# Nanobody replacements against a beta-lactamase hydrolase-like protein

The target was a beta-lactamase hydrolase-like protein from Alphaproteobacteria, possibly a single domain of it. The nanobody was modelled against a largely helical surface bordered by strands and loops. All structures and binding outcomes described here are computational predictions, not experimental measurements.

Target sequence: MQDIKHITPDFAVSPQIAPVQLAELKAAGFTTVICNRPDHEDAGQPSFAEIKAAAQASGLEALHIPVTPGQTTKYDVVAFDTAVTTAQGKVLAYCRTGARAQSLFAAIRG

Starting nanobody: DVQLVESGGGLVQPGGSLRLSCAASESTLSDYMVAWYRQGPGEQRELVAVIFTDGDTIYADSVKGRFTISRDNAKNMVYLLMSNLRPEDTAVYYCNRGYRSPWGQGTQVTVSS

Predicted complex (target, then binder):
Amino acid sequence: MQDIKHITPDFAVSPQIAPVQLAELKAAGFTTVICNRPDHEDAGQPSFAEIKAAAQASGLEALHIPVTPGQTTKYDVVAFDTAVTTAQGKVLAYCRTGARAQSLFAAIRG
Amino acid sequence: DVQLVESGGGLVQPGGSLRLSCAASESTLSDYMVAWYRQGPGEQRELVAVIFTDGDTIYADSVKGRFTISRDNAKNMVYLLMSNLRPEDTAVYYCNRGYRSPWGQGTQVTVSS
């Protein structure tokens, strides 16, 4: 998982992940994966349903908080804040590049 | 940063009202998005209400129209006014200023006939 950017000990961001990576994320101590990508953003993008199924198979919680670039709402910020504040362990949030996820995290930090 | 201190809970009859308070000793709460959560017996914490730094508010569907979150910057306080309380509102209530803030002890609200 060389594209993971650890922002804090308990929160990291990354570009799009593949379903096969969920077992590796579990082994690395993550408990929650947040997808900040709408489905069908790029050709060949795994759907959130595919990521969720792989996460469940590996014992991870998967949450979908899709954000269109440049169009983050306060509802998105609240959903993201709740997810990271109530998570039981390490959280990985991903989008196409990680940038949206990192911006959401910055927004909940004040 | 230090945890926030919740107060104002108690025993109340259905249909009653309570005002919960959220205090900080070292932080200026107006600099933060502040949220109320609650946790019933055997349940996970769930979001109740949020107040943003610009004063906008967001509520869980289960409490819309009954609960009001507010802040008083002069007193460095955030409040949750709970009206028309129902037995399902029984929970420990917590306020929190987001990721990595430790949870306080909370304040118990019990709605019972």
């Amino acid at each position: 998982m060389q594209d993971i950017k650890h922002i804090t000990p308990d929160f990291a961001v990354s570009p799009q992940i593949a379903p096969v990576q969920l077992a590796e994320l579990k082994a690395a101590g993550f408990t929650t994966v947040i997808c900040n990508r709408p489905d069908h953003e790029d050709a060949g993008q795994p759907s959130f349903a595919e990521i969720k199924a792989a996460a469940q198979a590996s014992g991870l919680e998967a949450l979908h908080i899709p954000v269109t670039p440049g169009q983050t709402t306060k509802y998105d910020v609240v959903a993201f804040d709740t997810a990271v504040t109530t998570a039981q362990g390490k959280v990985l949030a991903y989008c196409r590049t990680g940038a949206r996820a990192q911006s959401l995290f910055a927004a909940i930090r004040g | 940063d230090v945890q926030l201190v919740e107060s104002g809970g108690g025993l109340v009859q259905p249909g009653g009202s309570l005002r919960l308070s959220c205090a900080a000793s070292e932080s200026t709460l107006s600099d933060y998005m502040v949220a109320w959560y609650r946790q019933g017996p055997g349940e996970q914490r769930e979001l109740v209400a949020v107040i943003f730094t610009d004063g906008d508010t967001i509520y869980a569907d289960s409490v819309k129209g009954r609960f009001t979150i507010s802040r008083d910057n002069a007193k460095n306080m955030v409040y949750l006014l709970m009206s028309n309380l129902r037995p399902e509102d029984t929970a420990v209530y917590y306020c929190n200023r987001g990721y990595r803030s430790p949870w306080g002890q909370g304040t118990q609200v019990t709605v019972s006939s």

Numbering runs sequentially along each chain rather than following an antibody scheme. Each mutant was made from, and compared with, the best design so far, called the template.

## D54R, G98S and Y99R

This mutant ranked lower than the starting design. In CDR2, Asp54 had formed a salt bridge with target Lys74, whereas the arginine, positive like that lysine, found no lasting partner. In CDR3, Arg99 kept the tyrosine's hydrogen bond to target Thr8 but lost several contacts, including target Phe11, Val84 and Thr85. Ser98 gained packing against target Ile108, apparently too little to compensate.

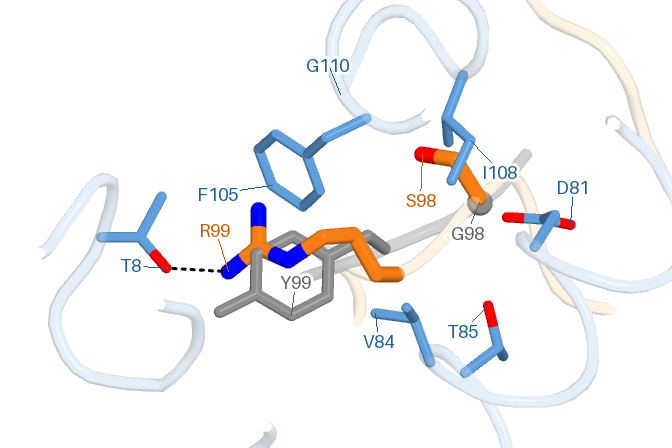
Y99R and G98S near target Thr8, Val84, Phe105 and Ile108, with old side chains gray, new ones orange and target residues blue. In every panel, a dashed line is a polar contact in that particular model; the text goes by what most predictions agree on, which may be fewer bonds.

## V50L and F52Y

Predicted binding was sharply reduced, and the mutant could not be placed reliably on the target. In the template's CDR2, Val50 had rested against target Val78, and Phe52 against target Lys74 and Val78. Both replacements added bulk, so crowding was plausible, but neither could be singled out.

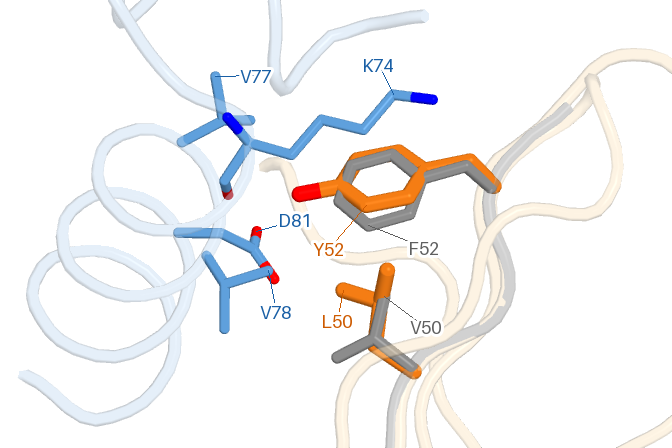
F52Y and V50L laid onto the template's pose, beside target Lys74, Val77, Val78 and Asp81.

## D56Q, N96Q and G98S

The modelled interface deteriorated. Neutral Gln56 in CDR2 still lay against target Lys74 but could not keep the aspartate's salt bridge, a possible cause. In CDR3, Gln96 and Ser98 only grazed the target, like their predecessors. Nearby, Tyr99 gained target Ile108 but lost target Asp10 and its backbone hydrogen bond to target Thr85.

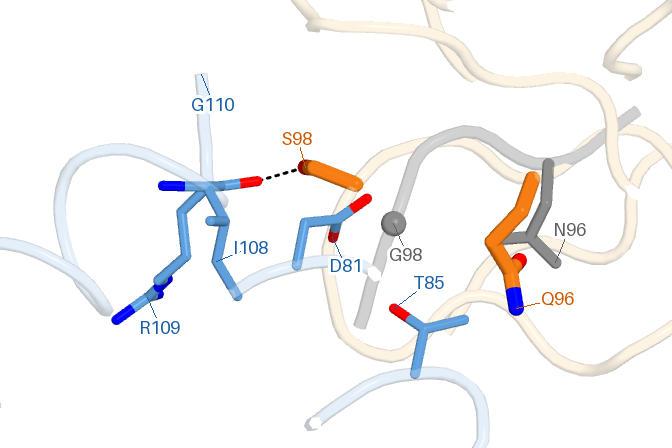
G98S and N96Q with target Asp81, Thr85, Ile108, Arg109 and Gly110.

## M33K, F52Y and D54Y

This mutant was a better predicted binder and became the template. In CDR1, Met33 had packed against target Val77, Asp81 and Ile108. Lysine has similar reach but ends in a positive charge, and it formed a salt bridge with that aspartate. Framework Arg45 and Trp103 also gained target Thr86.

CDR2 loosened, however: Tyr52 only brushed target Val78, and the salt bridges from positions 54 and 56 to target Lys74 disappeared. The new charge pair was an attractive explanation for the gain, although three replacements had arrived together.

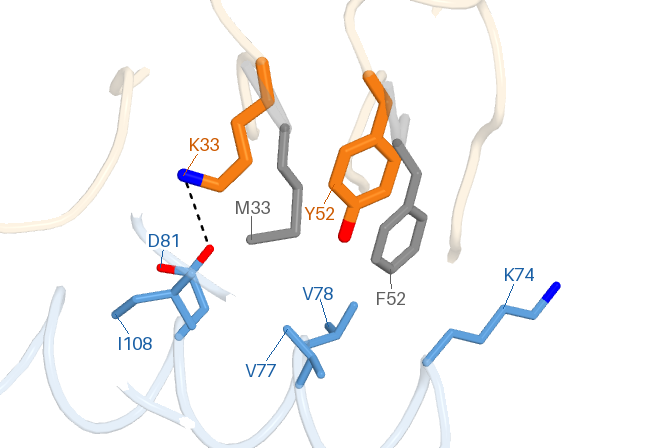
M33K and F52Y beside target Lys74, Val77, Val78, Asp81 and Ile108.

## R100Y

Predicted binding was reduced by R100Y. In this template, CDR3 Arg100 had only skimmed target Thr8, Pro9 and Asp10. Tyrosine instead packed against target Arg109 and hydrogen-bonded to it. These added contacts did not explain the lower rank.

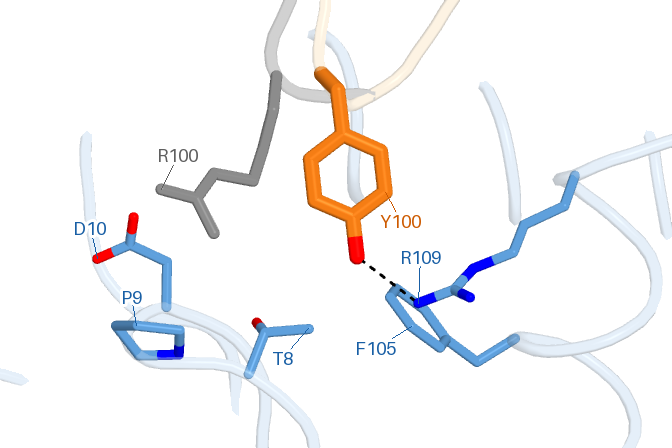
R100Y among target Thr8, Pro9, Asp10, Phe105 and Arg109.

## Y32S

With Y32S the design ranked higher, and the replacement was carried forward. Neither tyrosine nor serine at this CDR1 position touched the target consistently, so direct contacts offered no explanation. A smaller side chain might have helped the loop position neighbouring Lys33.

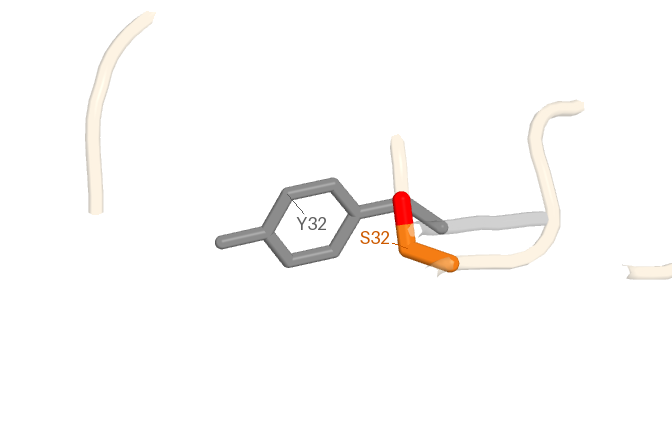
Y32S, with no target residue close enough to be drawn.

## K33M, Y54D and R100N

This combination ranked far lower and yielded no trustworthy binding geometry. In the template, Lys33 had paired with target Asp81 and hydrogen-bonded to the backbone of target Ile108, while Arg100 had now paired with target Asp10. Methionine and asparagine removed both positive charges. Tyr54 had no regular contact to lose.

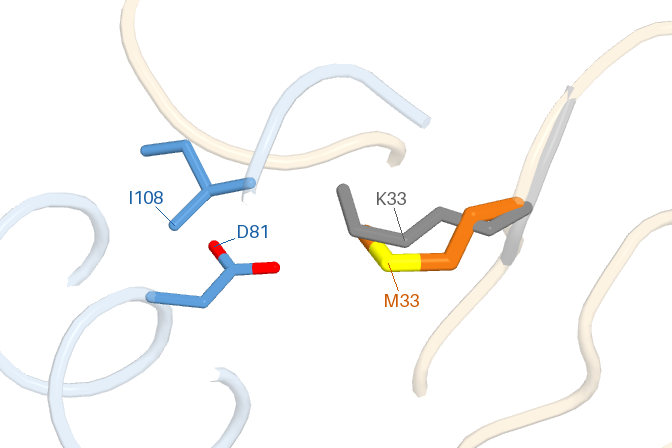
K33M laid onto the template's pose, beside target Asp81 and Ile108.

## K33M

On its own, K33M also greatly reduced predicted binding, again without a dependable pose. Methionine can neither pair with target Asp81 nor donate a side-chain hydrogen bond to the backbone of target Ile108. It had been accommodated in the starting design, but this template apparently relied on lysine. This replacement alone could have accounted for the previous result.

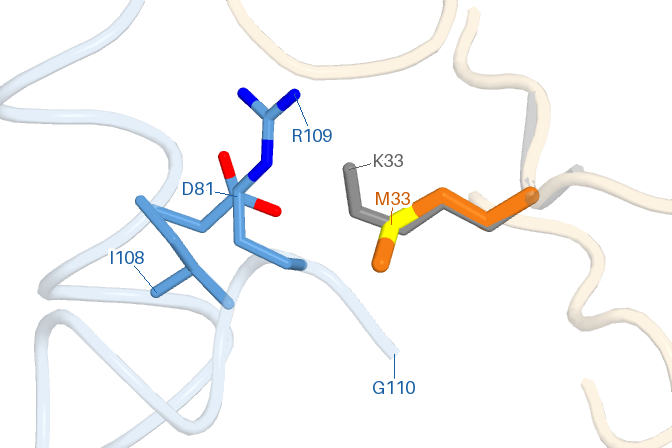
K33M overlaid on the template's pose, with target Asp81, Ile108, Arg109 and Gly110.

## Y54D and R100G

The modelled interface improved greatly, making this mutant the template. Where Tyr54 had lacked a partner, the restored Asp54 formed a salt bridge, this time with target Arg109 rather than Lys74. Binder Lys33 gained a hydrogen bond to the backbone of target Arg109 and packed against that residue and target Gly110.

Gly100 made no lasting contact, so the salt bridge to target Asp10 was evidently dispensable. Removing the arginine may have let the target's C-terminal tail settle against the binder, but the two replacements' contributions could not be separated.

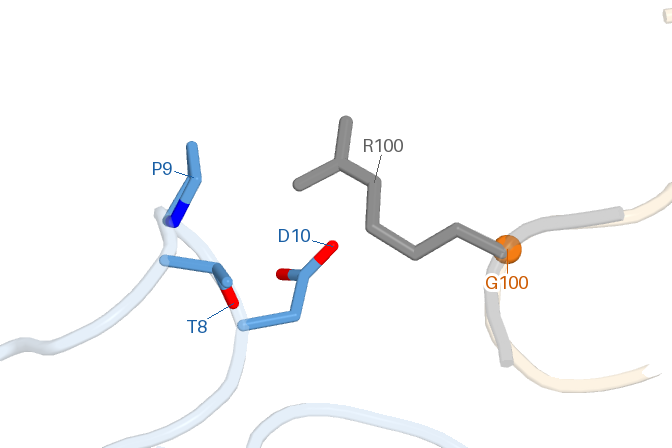
R100G beside target Thr8, Pro9 and Asp10.

## K33L, Y52F and Y99F

This mutant was a much poorer predicted binder, and its pose shifted. Leu33 touched target Ile108 but lost the lysine's polar bonds. Phe52 lay against target Lys74, Val77 and Val78, whereas Tyr52 had packed on target Arg109. Phe99, lacking a hydroxyl, lost the hydrogen bond to target Thr8 while spreading onto target Phe11, Phe80, Ile108 and Arg109.

The framework also lost its contacts with target Glu61 and, through Arg45, target Thr86. Broader hydrophobic packing apparently could not substitute for the polar anchors.

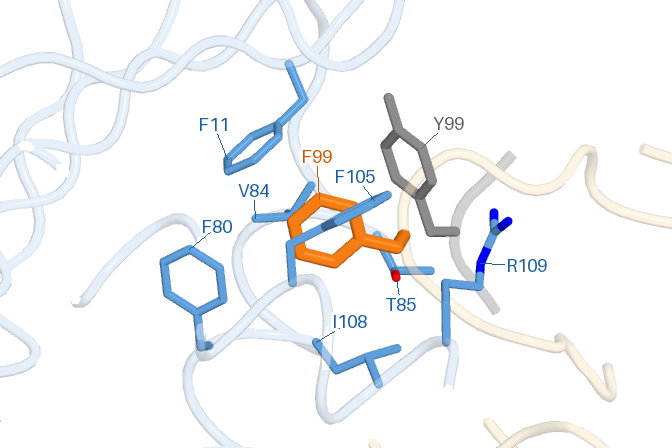
Y99F among target Phe11, Phe80, Val84, Thr85, Phe105, Ile108 and Arg109.

## K33N and Y99R

Predicted binding fell steeply, and the nanobody adopted a different pose. Asn33, shorter than lysine and uncharged, held no target contact. Arg99 merely grazed target Thr85, leaving the tyrosine's site at target Thr8, Val84 and Phe105. Either loss could have displaced the binder.

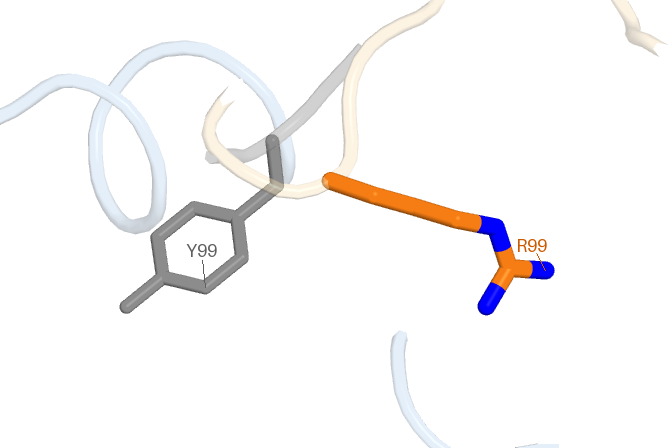
Y99R with the old binder laid onto the new pose and no target residue near enough to be drawn.

## T53L, D54A and Y99V

These replacements ranked far below the template. In CDR2, Leu53 lost the threonine's faint contact with target Gly110, and Ala54 could not pair with target Arg109. Val99 kept hydrophobic packing and the backbone bond to target Thr85, but not the hydrogen bond to target Thr8. Unchanged Lys33 also lost target Arg109 and Gly110, suggesting that the contacts holding the tail depended on one another.

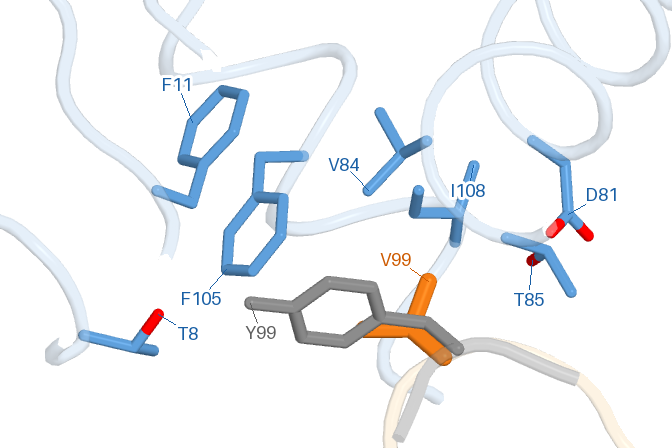
Y99V with target Thr8, Phe11, Val84, Thr85, Phe105 and Ile108.

## D54A, G98N and Y99N

The modelled interface deteriorated severely, leaving no credible pose. Ala54 removed a charge that had paired with target Arg109, and small, polar Asn99 lacked the ring that had covered target Val84 and Phe105. Gly98 had only brushed target Thr85, so the part played by Asn98 was unclear.

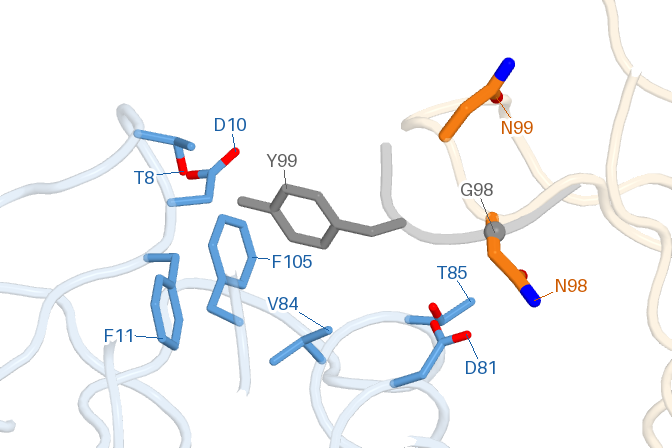
Y99N and G98N laid onto the template's pose, near target Thr8, Phe11, Val84, Thr85 and Phe105.

## G98R

Predicted binding was essentially unchanged by G98R, and the template was kept. Like glycine, arginine only grazed target Thr85, suggesting that this CDR3 position had room for a large side chain but little use for it. Binder Lys33 lost packing on target Arg109, and Tyr37 on target Thr85, without evident cost.

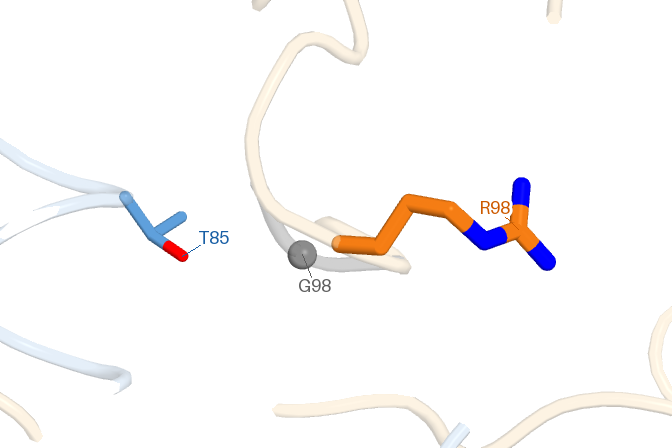
G98R beside target Thr85.

## K33L, Y52F and G100R

This mutant ranked much lower, with a shifted pose. Leu33 scarcely reached target Asp81 and Ile108, and Arg100 only skimmed target Asp10. Phe52 packed on target Lys74 and Val78 instead of Arg109, while binder Asp54 and Asp56 paired with Lys74, as in the starting design. That older arrangement did not appear to compensate for losing the lysine's bonds and framework contacts with target Glu61, Thr82 and Thr86.

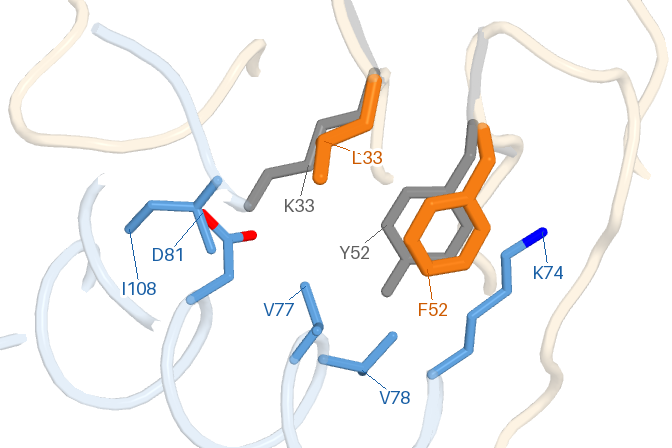
K33L and Y52F with the old binder laid onto the new pose, near target Lys74, Val78, Asp81 and Ile108.

## K33L

K33L alone made a far poorer predicted binder, for which no convincing pose emerged. Leucine could supply neither the salt bridge to target Asp81 nor the hydrogen bond to the backbone of target Arg109. Because this replacement sufficed, the two earlier Leu33 mutants said little about their accompanying changes.

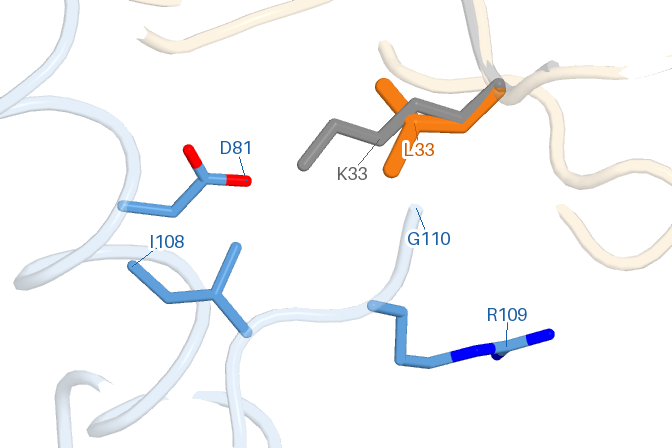
K33L laid onto the template's pose, beside target Asp81, Ile108, Arg109 and Gly110.

## D54L and Y99V

Predicted binding was strongly reduced. Leu54 lost the salt bridge to target Arg109 and found no other partner. Val99 packed against target Val84, Phe105, Ile108 and Arg109 but could not hydrogen-bond to target Thr8. As with the earlier Val99 mutant, binder Lys33 let go of the target's tail. Positions 54 and 99 again changed together, so their effects remained entangled.

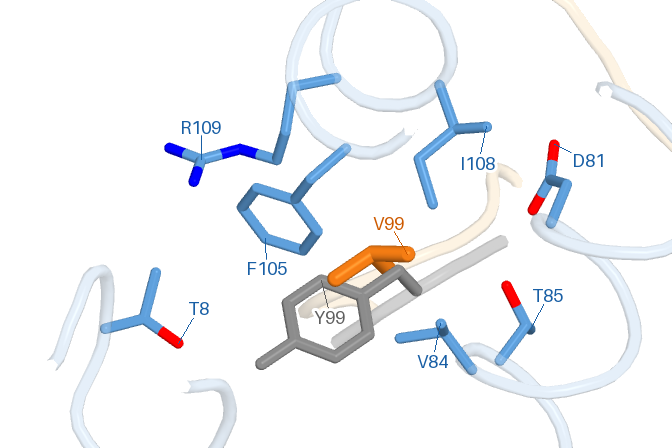
Y99V among target Thr8, Val84, Thr85, Phe105, Ile108 and Arg109.

## The final design

The best design was the Y54D and R100G mutant, which ranked far above the start and had a confidently predicted interface. Its net replacements were Y32S, M33K, F52Y and R100G, with position 54 back at aspartate.

Final nanobody: DVQLVESGGGLVQPGGSLRLSCAASESTLSDSKVAWYRQGPGEQRELVAVIYTDGDTIYADSVKGRFTISRDNAKNMVYLLMSNLRPEDTAVYYCNRGYGSPWGQGTQVTVSS

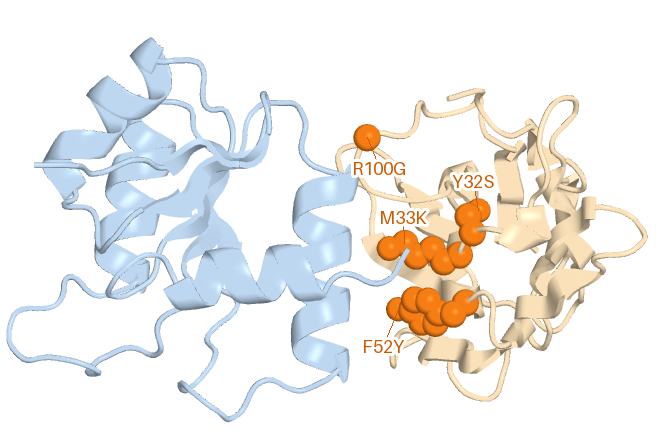
The final complex, with the target pale blue, the binder pale orange and side chains that differ from the start as orange spheres.

## What this target wants from a binder

The predictions most clearly favor lysine at binder position 33, long and charged enough to link target Asp81 with the backbone of the C-terminal tail. Methionine and leucine were each very costly there in the templates tested.

They also favor an acidic CDR2 around target Arg109, with Asp54 and Asp56 forming salt bridges and Tyr52 packing alongside. At position 99, tyrosine combined a ring for target Val84 and Phe105 with a hydrogen bond to target Thr8. None of these positions was changed alone, so the evidence is weaker than for Lys33.

The remaining interface came from binder Ile58 against target Lys74, Tyr75 and Val78, and from the framework: Tyr37, Arg45, Leu47 and Trp103 along target Thr82, Thr85 and Thr86, with Gln44 hydrogen-bonded to target Glu61. These positions were never varied.

The predictions preferred serine to tyrosine at position 32 and showed no benefit from arginine at 98. Glycine served at 100 in the best design, whereas tyrosine there had lowered an earlier template's rank. Above all, they argue against trading the polar anchors for hydrophobic packing, even when the exchange adds contacts.